The target is a ricin-type beta-trefoil lectin domain protein from Streptomyces.

Target sequence: MDGMSGRSRTAGRVRLGALATAAACLIVGLAPQAATAADDGAWVNLRNPYTQACLGINTAIAGTMPVTQVTCKVTNFNSWNLSDEGWLRNGYQSGSCLDTNGTNLYLSTCNTTDPGQLWERLPGTKVGIVPKAFPGKTLVGWADGTVSVAAPGSVDQAGKYQWQWNWW

Starting minibinder sequence: ESPLAKFWKDFRKMPVSMFGVFLKQLEKLRAFAKEHGMELPEEILSVIAKAAAASAAGDTTDDVLTELMKHFKQGMQELFEKYDQ

Folding the sequences together gives this model.
Amino acid sequence: MDGMSGRSRTAGRVRLGALATAAACLIVGLAPQAATAADDGAWVNLRNPYTQACLGINTAIAGTMPVTQVTCKVTNFNSWNLSDEGWLRNGYQSGSCLDTNGTNLYLSTCNTTDPGQLWERLPGTKVGIVPKAFPGKTLVGWADGTVSVAAPGSVDQAGKYQWQWNWW
Amino acid sequence: ESPLAKFWKDFRKMPVSMFGVFLKQLEKLRAFAKEHGMELPEEILSVIAKAAAASAAGDTTDDVLTELMKHFKQGMQELFEKYDQ
């Protein structure tokens, strides 16, 4: 099963996240530490633990290709890199960075003077992807597959903003 | 930090969602293993062969890469178990 499906939300294969049968614990040395080390310039997927989908460019919506939650396949569309400057770069559009106006998300050309493009990962148990220009807000994945930034206190399930930084 | 852990950190900095980059990184892993006297698990050897075959056939879709990555991760876990002590 697992070897054939690229659909992340339905992936019950090889007990990926719960390889507690042994392999999961050992992959913990690679995956969780890798996700924690994502600030070291790694390219990652950003998986939402509530929806089990990944942050990405939605190619199924013709014309606009918005940033939403998508199936966690290994693609450029859902590949992200947090730079030392705080840019969250997307793997598909060269020179494109995740941007926000304080509610909506989109991609724009990476620009050192655009504060809406600066993000940080909060450490520890307060895991979140925070837009620096809008303190008190965090990246949220909603049940309907959309994404936005919102105050964590307004979100009914913490998993909606506790994104997992995984090397594929 | 072990040589394998260092290699792996550098590997993860490459955008391997691009199939050609993945192939190049697999070549580097094979060379690294040879240089350090490490035996690659059969699962990694299979991924290397299948990735090369997919590239030669022009069959480098997202589904192919996603499948290869699942097996690659399992093989890397085995490699770390054996050599990162």
């Amino acid at each position: 099963m697992d070897g054939m499906s690229g659909r992340s939300r339905t992936a019950g294969r090889v007990r990926l996240g719960a390889l507690a049968t042994a392999a999961a614990c050992l992959i913990v040395g690679l995956a969780p530490q890798a996700a924690t080390a994502a600030d070291d310039g790694a390219w990652v997927n950003l998986r939402n633990p509530y929806t089990q989908a990944c942050l990405g460019i939605n190619t199924a919506i013709a014309g606009t290709m918005p940033v939403t939650q998508v199936t966690c396949k290994v693609t450029n569309f859902n590949s992200w890199n947090l730079s030392d400057e705080g840019w969250l770069r997307n793997g598909y559009q060269s020179g494109s960075c995740l941007d926000t106006n304080g509610t909506n998300l989109y991609l724009s050309t990476c620009n050192t003077t655009d504060p809406g493009q600066l993000w940080e990962r909060l450490p520890g148990t307060k895991v979140g992807i925070v837009p620096k220009a809008f303190p008190g807000k965090t990246l949220v994945g909603w049940a309907d597959g959309t994404v936005s930034v919102a105050a964590p206190g307004s979100v009914d399930q913490a998993g909606k903003y506790q994104w997992q930084w995984n090397w594929w | 930090e072990s040589p394998l852990a260092k290699f792996w950190k550098d590997f993860r900095k490459m955008p391997v969602s691009m199939f050609g980059v993945f192939l190049k990184q697999l070549e580097k892993l094979r060379a690294f293993a040879k240089e350090h006297g490490m035996e690659l698990p059969e699962e990694i050897l299979s991924v290397i062969a299948k990735a090369a075959a997919a590239s030669a056939a022009g069959d480098t879709t997202d589904d192919v890469l996603t499948e290869l990555m699942k097996h690659f991760k399992q093989g890397m876990q085995e490699l770390f178990e054996k050599y990162d002590q």

All structures and outcomes here are computed predictions, and no binding was measured.

What does R12F+Q74M+Q77A do to the starting design? The mutant underperforms badly in silico. Binder Arg12 had paired backbones with target Trp43 and leaned on target Trp167, binder Gln77 had touched target Leu26, and binder Gln74 had no steady partner. The mutant has no reliable placement, so the cause stays open.

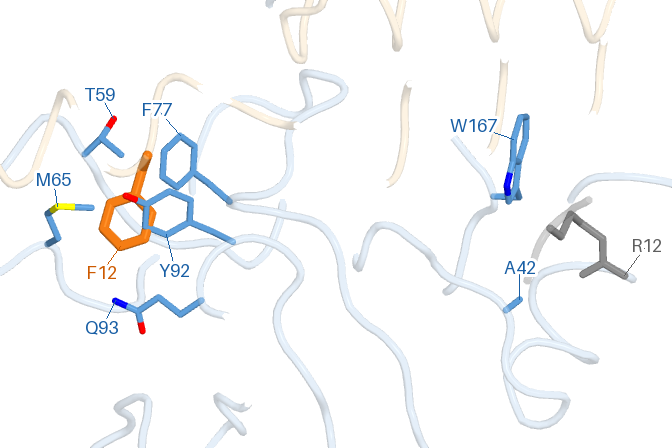
R12F overlaid on the earlier pose near target Ala42 and Trp167, with the old side chain gray, the new one orange and target residues blue. Dashes in these pictures mark polar contacts in a single prediction; the text goes by what most predictions agree on, which may be fewer bonds.

How does R12A+K13W+F72I fare? It falls far below the start in silico, with no trustworthy pose. Binder Lys13 only grazed the target, but binder Arg12 and Phe72 both rested on target Trp167, so shrinking them may leave that ring poorly covered.

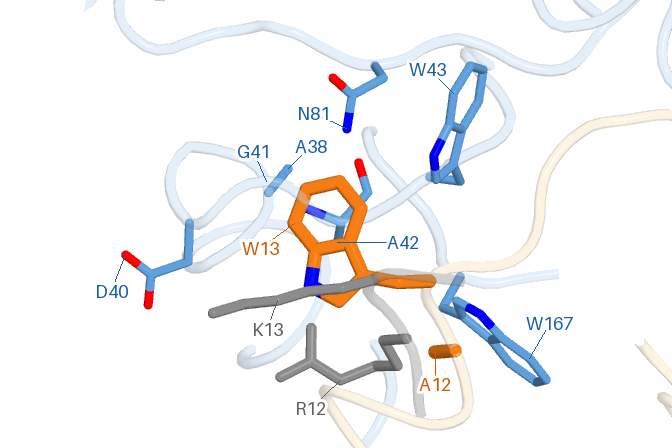
R12A and K13W overlaid on the earlier pose near target Asp40, Trp43 and Trp167.

And E67Y+F72W+E81G? This mutant also underperforms heavily in silico and cannot be placed with confidence. Binder Glu67 had no steady contact. A larger ring at binder position 72 might crowd target Trp167, while glycine removes binder Glu81's contact with target Leu26 and may loosen the helix.

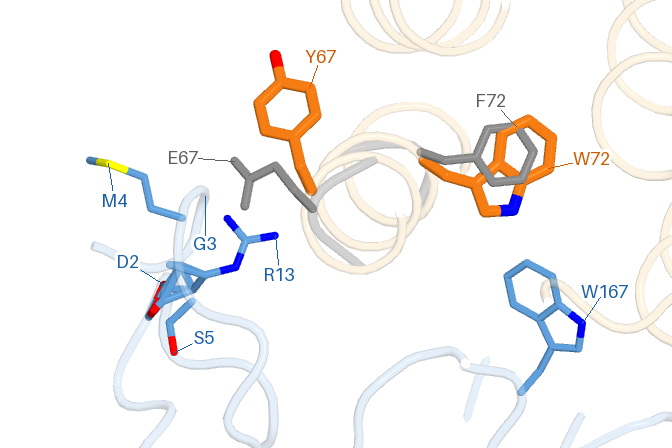
F72W and E67Y overlaid on the earlier pose, with target Arg13 and Trp167.

What comes of R12Q+K13R+Q77E? It outperforms the start in silico and becomes the incumbent, carrying all three mutations forward. In a shifted pose, binder Gln12 keeps arginine's contacts. Binder Arg13 forms a salt bridge with target Asp39, lies against target Gly41 and hydrogen-bonds through its backbone to target Trp43. Binder Lys9 also reaches that aspartate, while binder Glu77 loses target Leu26. Positive charge meeting an acidic loop is a plausible, though not isolated, source of the gain.

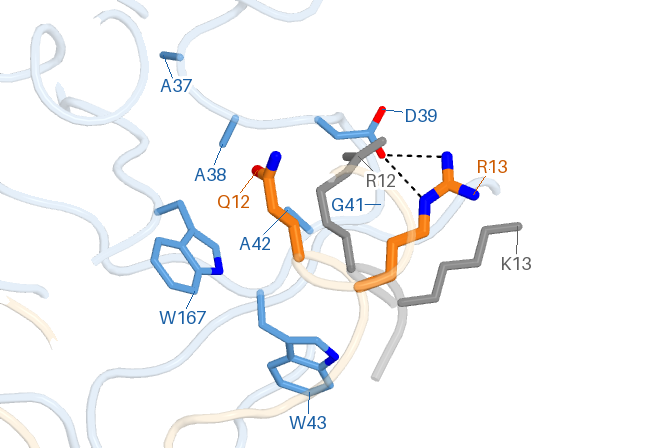
R12Q and K13R beside target Asp39, Gly41, Trp43 and Trp167.

Where does K9L+F11E+E81R land? Far behind the incumbent in silico, without a dependable pose. Binder Lys9 gives up its positive charge beside target Asp39, and an acid replaces binder Phe11 against target Trp167, both likely poor matches. Binder Glu81 had no steady contact to lose.

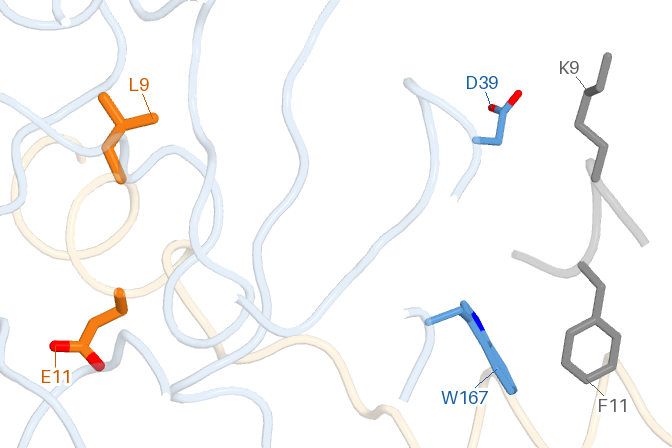
F11E and K9L overlaid on the earlier pose near target Asp39 and Trp167.

What about Q12D+K73F+F80G? In silico it underperforms severely, and its placement is uncertain. Binder Lys73 had lain against target Trp167 and Trp168 and hydrogen-bonded to the latter's backbone, which a phenylalanine side chain cannot do. Binder Asp12 adds an acid near an acidic loop, and glycine at the uninvolved binder position 80 may weaken the helix.

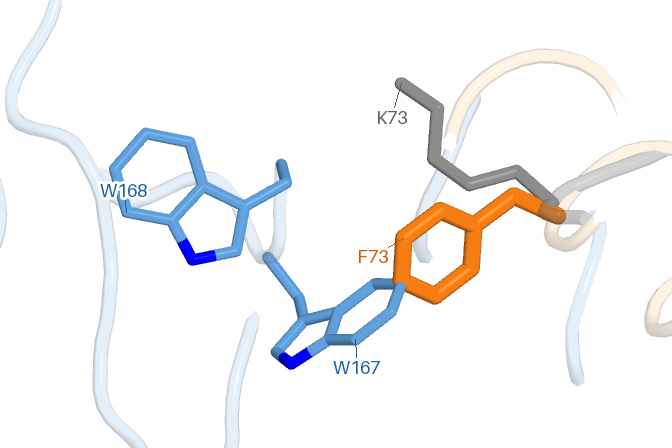
K73F overlaid on the earlier pose beside target Trp167 and Trp168.

How does P15F+S17G+M18V compare? It outperforms the incumbent by a wide margin in silico, and all three mutations are kept. Where binder Pro15 touched target Trp43, Phe15 nestles against target Val74, Trp167 and Trp168, a hydrophobic cluster well suited to an aromatic ring. Binder Gly17 trades serine's contacts with target Thr75 and Asn76 for a backbone-to-backbone bond with that asparagine, and binder Val18 sits against it where methionine only brushed it. As the pose shifts, binder Val16 leaves target Trp167, and binder Gln12 gains hydrogen bonds to the backbone of target Ala37 and Asp39.

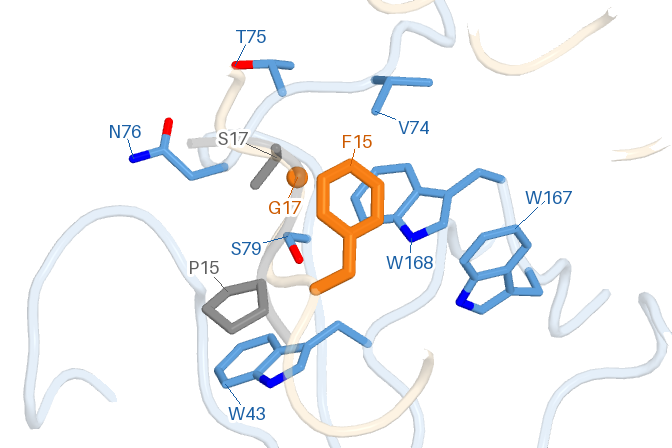
S17G and P15F among target Val74, Asn76, Trp167 and Trp168.

What happens with R13E+L65R+M76K? The mutant trails the new incumbent badly in silico and has no credible pose. Charge reversal at binder position 13 probably turns the salt bridge with target Asp39 into repulsion. Charges also replace binder Leu65, which lay against target Val74, and binder Met76, which skimmed target Ala35.

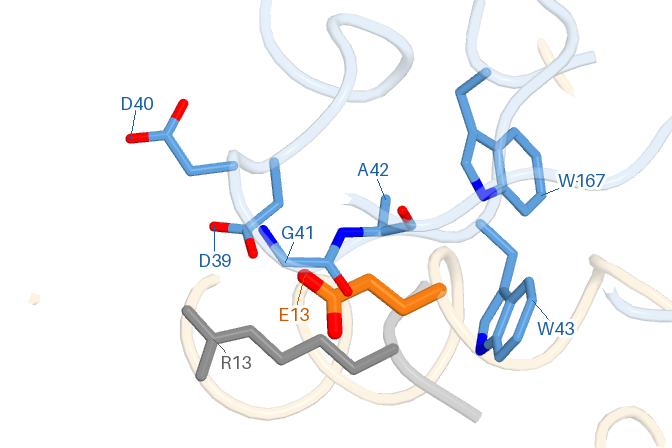
R13E overlaid on the earlier pose near target Asp39, Asp40 and Trp43.

What is the effect of F15N+V18E+E77K? It underperforms sharply in silico, and the pose moves. Binder Asn15 abandons the hydrophobic cluster for target Trp43 and Ser79, and binder Glu18 hardly reaches target Asn76. Binder Glu77, which in the incumbent hydrogen-bonds to both the side chain and backbone of target Thr36, becomes a lysine touching only target Pro32.

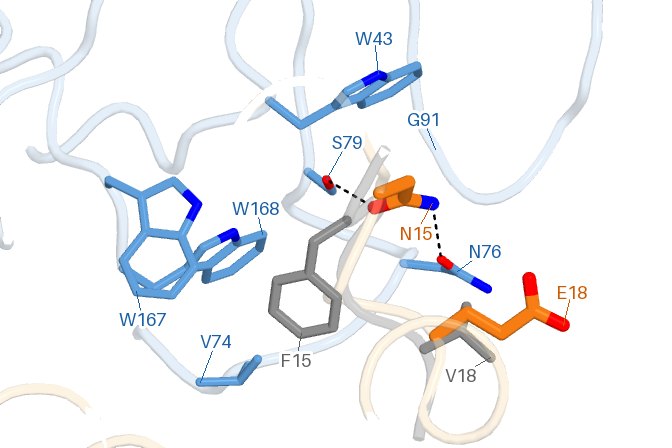
F15N and V18E with target Trp43, Val74, Asn76 and Ser79.

How does Q12R+F15E+E77Q turn out? The result in silico is a steep drop. Binder Arg12 gains a salt bridge with target Asp40 but loses glutamine's bonds to the backbone of target Ala35, Ala37 and Asp39. In the altered pose, binder Glu15 leaves the cluster and binder Gln77 loses target Thr36. One new charge pair apparently cannot offset these losses.

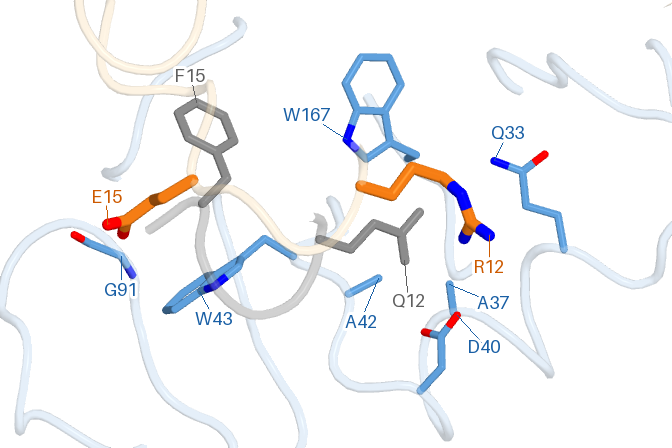
Q12R and F15E with target Asp40, Trp43 and Trp167.

And Q12L+V16N+F80M? This mutant underperforms greatly in silico. Binder Leu12 keeps the backbone pairing with target Trp43, but its nonpolar side chain cannot supply glutamine's hydrogen bonds. Binder Asn16 loses target Gly91, and binder Met80 loses phenylalanine's contact with target Ala35. The pose shifts and binder Arg13's salt bridge breaks, suggesting that these contacts depend on one another.

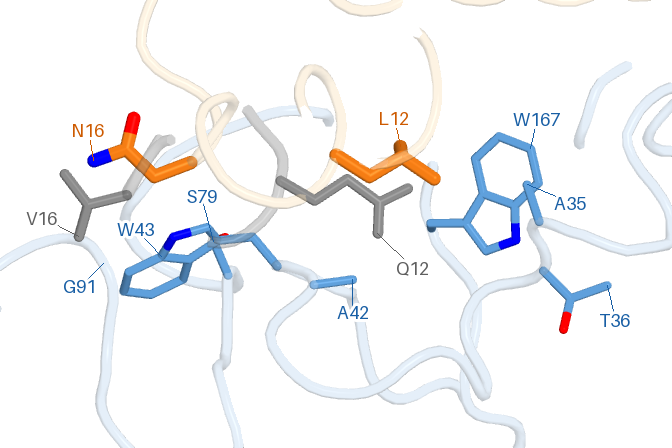
Q12L and V16N near target Ala35, Trp43, Gly91 and Trp167.

What does K9M+M69V+Q85L change? It underperforms in silico, clearly though not drastically. Binder Met9 still touches target Asp39, now without a charge, and binder position 85 remains off the interface. The shorter binder Val69 keeps target Val74 and Trp167 but misses target Trp168, so methionine's reach may matter. Binder Gln12 also loses its bond to target Ala37.

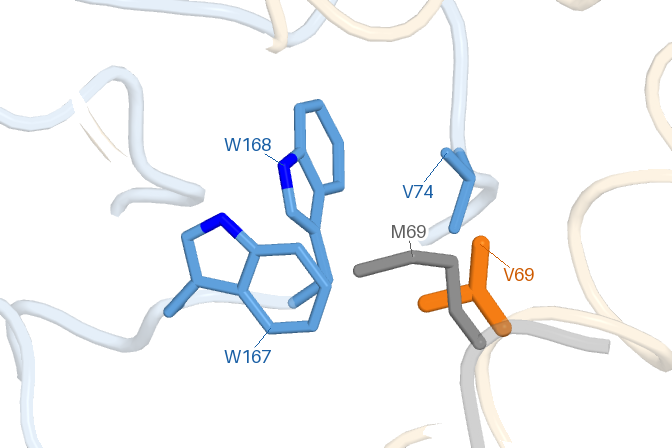
M69V beside target Val74, Trp167 and Trp168.

Where does F15M+L65M+E81Q leave the design? Far below the incumbent in silico. Binder Met65 retains target Val74 and binder position 81 stays out of contact, but binder Met15 leaves the cluster and merely grazes target Trp43. Binder Met69 loses target Trp168 too. Along with the asparagine and glutamate mutants, this suggests that binder position 15 needs a ring as well as hydrophobicity.

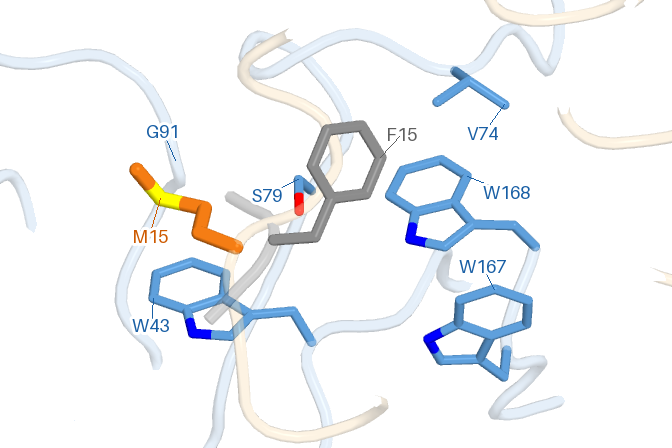
F15M among target Trp43, Val74, Trp167 and Trp168.

How does L65I+F80L+E81D do? It underperforms by a large margin in silico. Binder Ile65 still meets target Val74, and binder position 81 still has no partner. Binder Leu80 loses target Ala35, as does binder Trp8, and binder Gln12 loses its bond to target Ala37. Binder Phe80 may help hold this stretch, though the contacts only partly explain so large a drop.

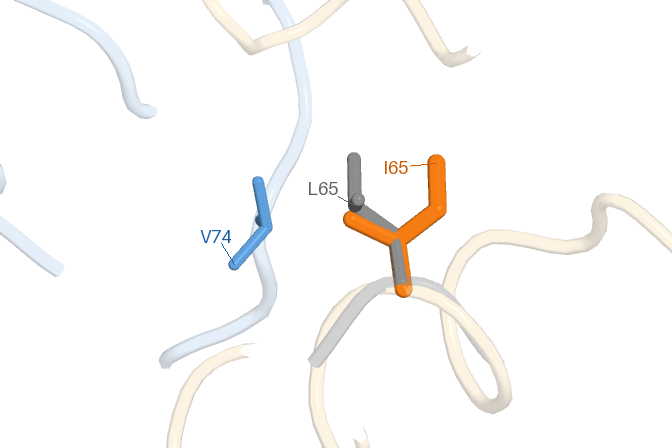
L65I beside target Val74.

What follows from W8Y+G17M+K73F? Performance in silico falls steeply, and no pose is convincing. Binder Trp8 had hydrogen-bonded to the backbone of target Ala35 and touched target Trp167, while binder Lys73 had spanned target Thr36, Trp167 and Trp168. Replacing binder Gly17 might also hinder the close backbone approach to target Asn76.

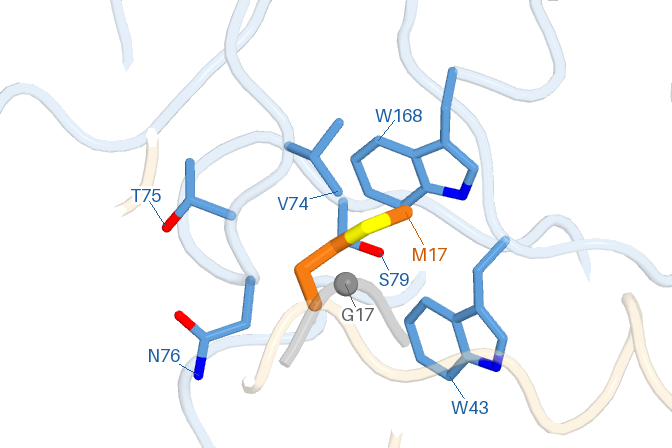
G17M overlaid on the earlier pose near target Val74, Thr75 and Asn76.

What about W8V+R13S+G17S? The mutant underperforms heavily in silico, with no settled placement. Binder Val8 lacks tryptophan's broad, hydrogen-bonding ring, and binder Ser13 cannot form a salt bridge with target Asp39. Serine was accommodated at binder position 17 in earlier poses, so its share of the loss is unclear.

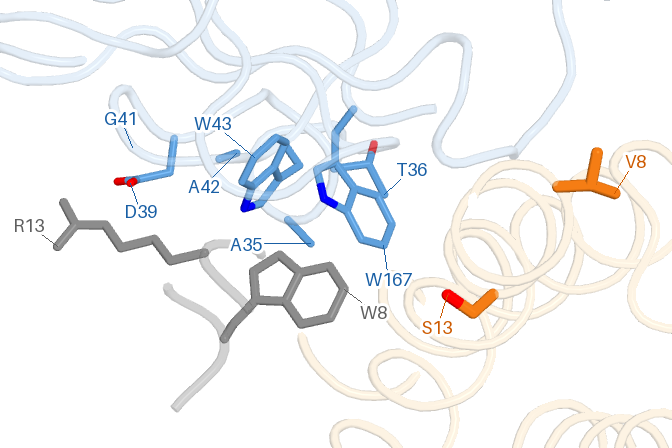
W8V and R13S overlaid on the earlier pose near target Ala35, Asp39 and Trp167.

The best design overall carries R12Q+K13R+P15F+S17G+M18V+Q77E. It far outperforms the start in silico, and its interface is predicted with confidence.

Final sequence: ESPLAKFWKDFQRMFVGVFGVFLKQLEKLRAFAKEHGMELPEEILSVIAKAAAASAAGDTTDDVLTELMKHFKQGMEELFEKYDQ

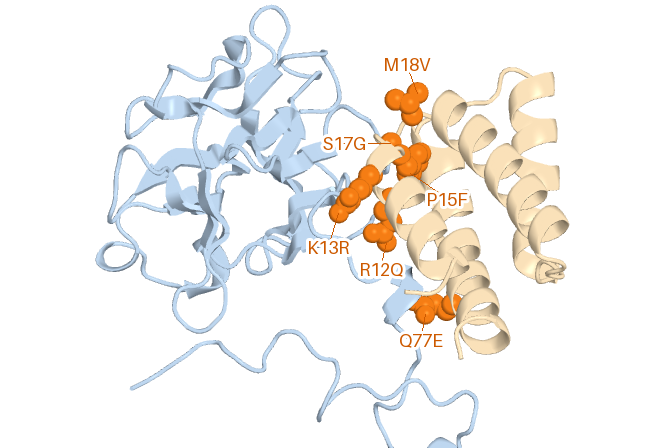
The whole final complex, with the target pale blue, the binder pale orange and side chains that differ from the start as orange spheres.

The predictions favor a binder that covers target Val74, Trp167 and Trp168 with large nonpolar surfaces: an aromatic Phe15 and a long Met69, supported by binder Trp8, Phe11, Leu65, Phe72 and the aliphatic stem of Lys73. Along the target stretch from Ala35 to Trp43, they favor hydrogen bonds from binder Trp8, Gln12 and Glu77, positive charge from binder Lys9 and Arg13 near target Asp39, and binder Phe80 against target Ala35. Binder Gly17 and Val18 suit a close approach to target Asn76.

The predictions disfavor acids facing the target's acidic loop, polar or smaller replacements around its hydrophobic cluster, and loss of the binder's aromatic rings. Since every mutant changes three positions at once, each single-residue preference remains an inference.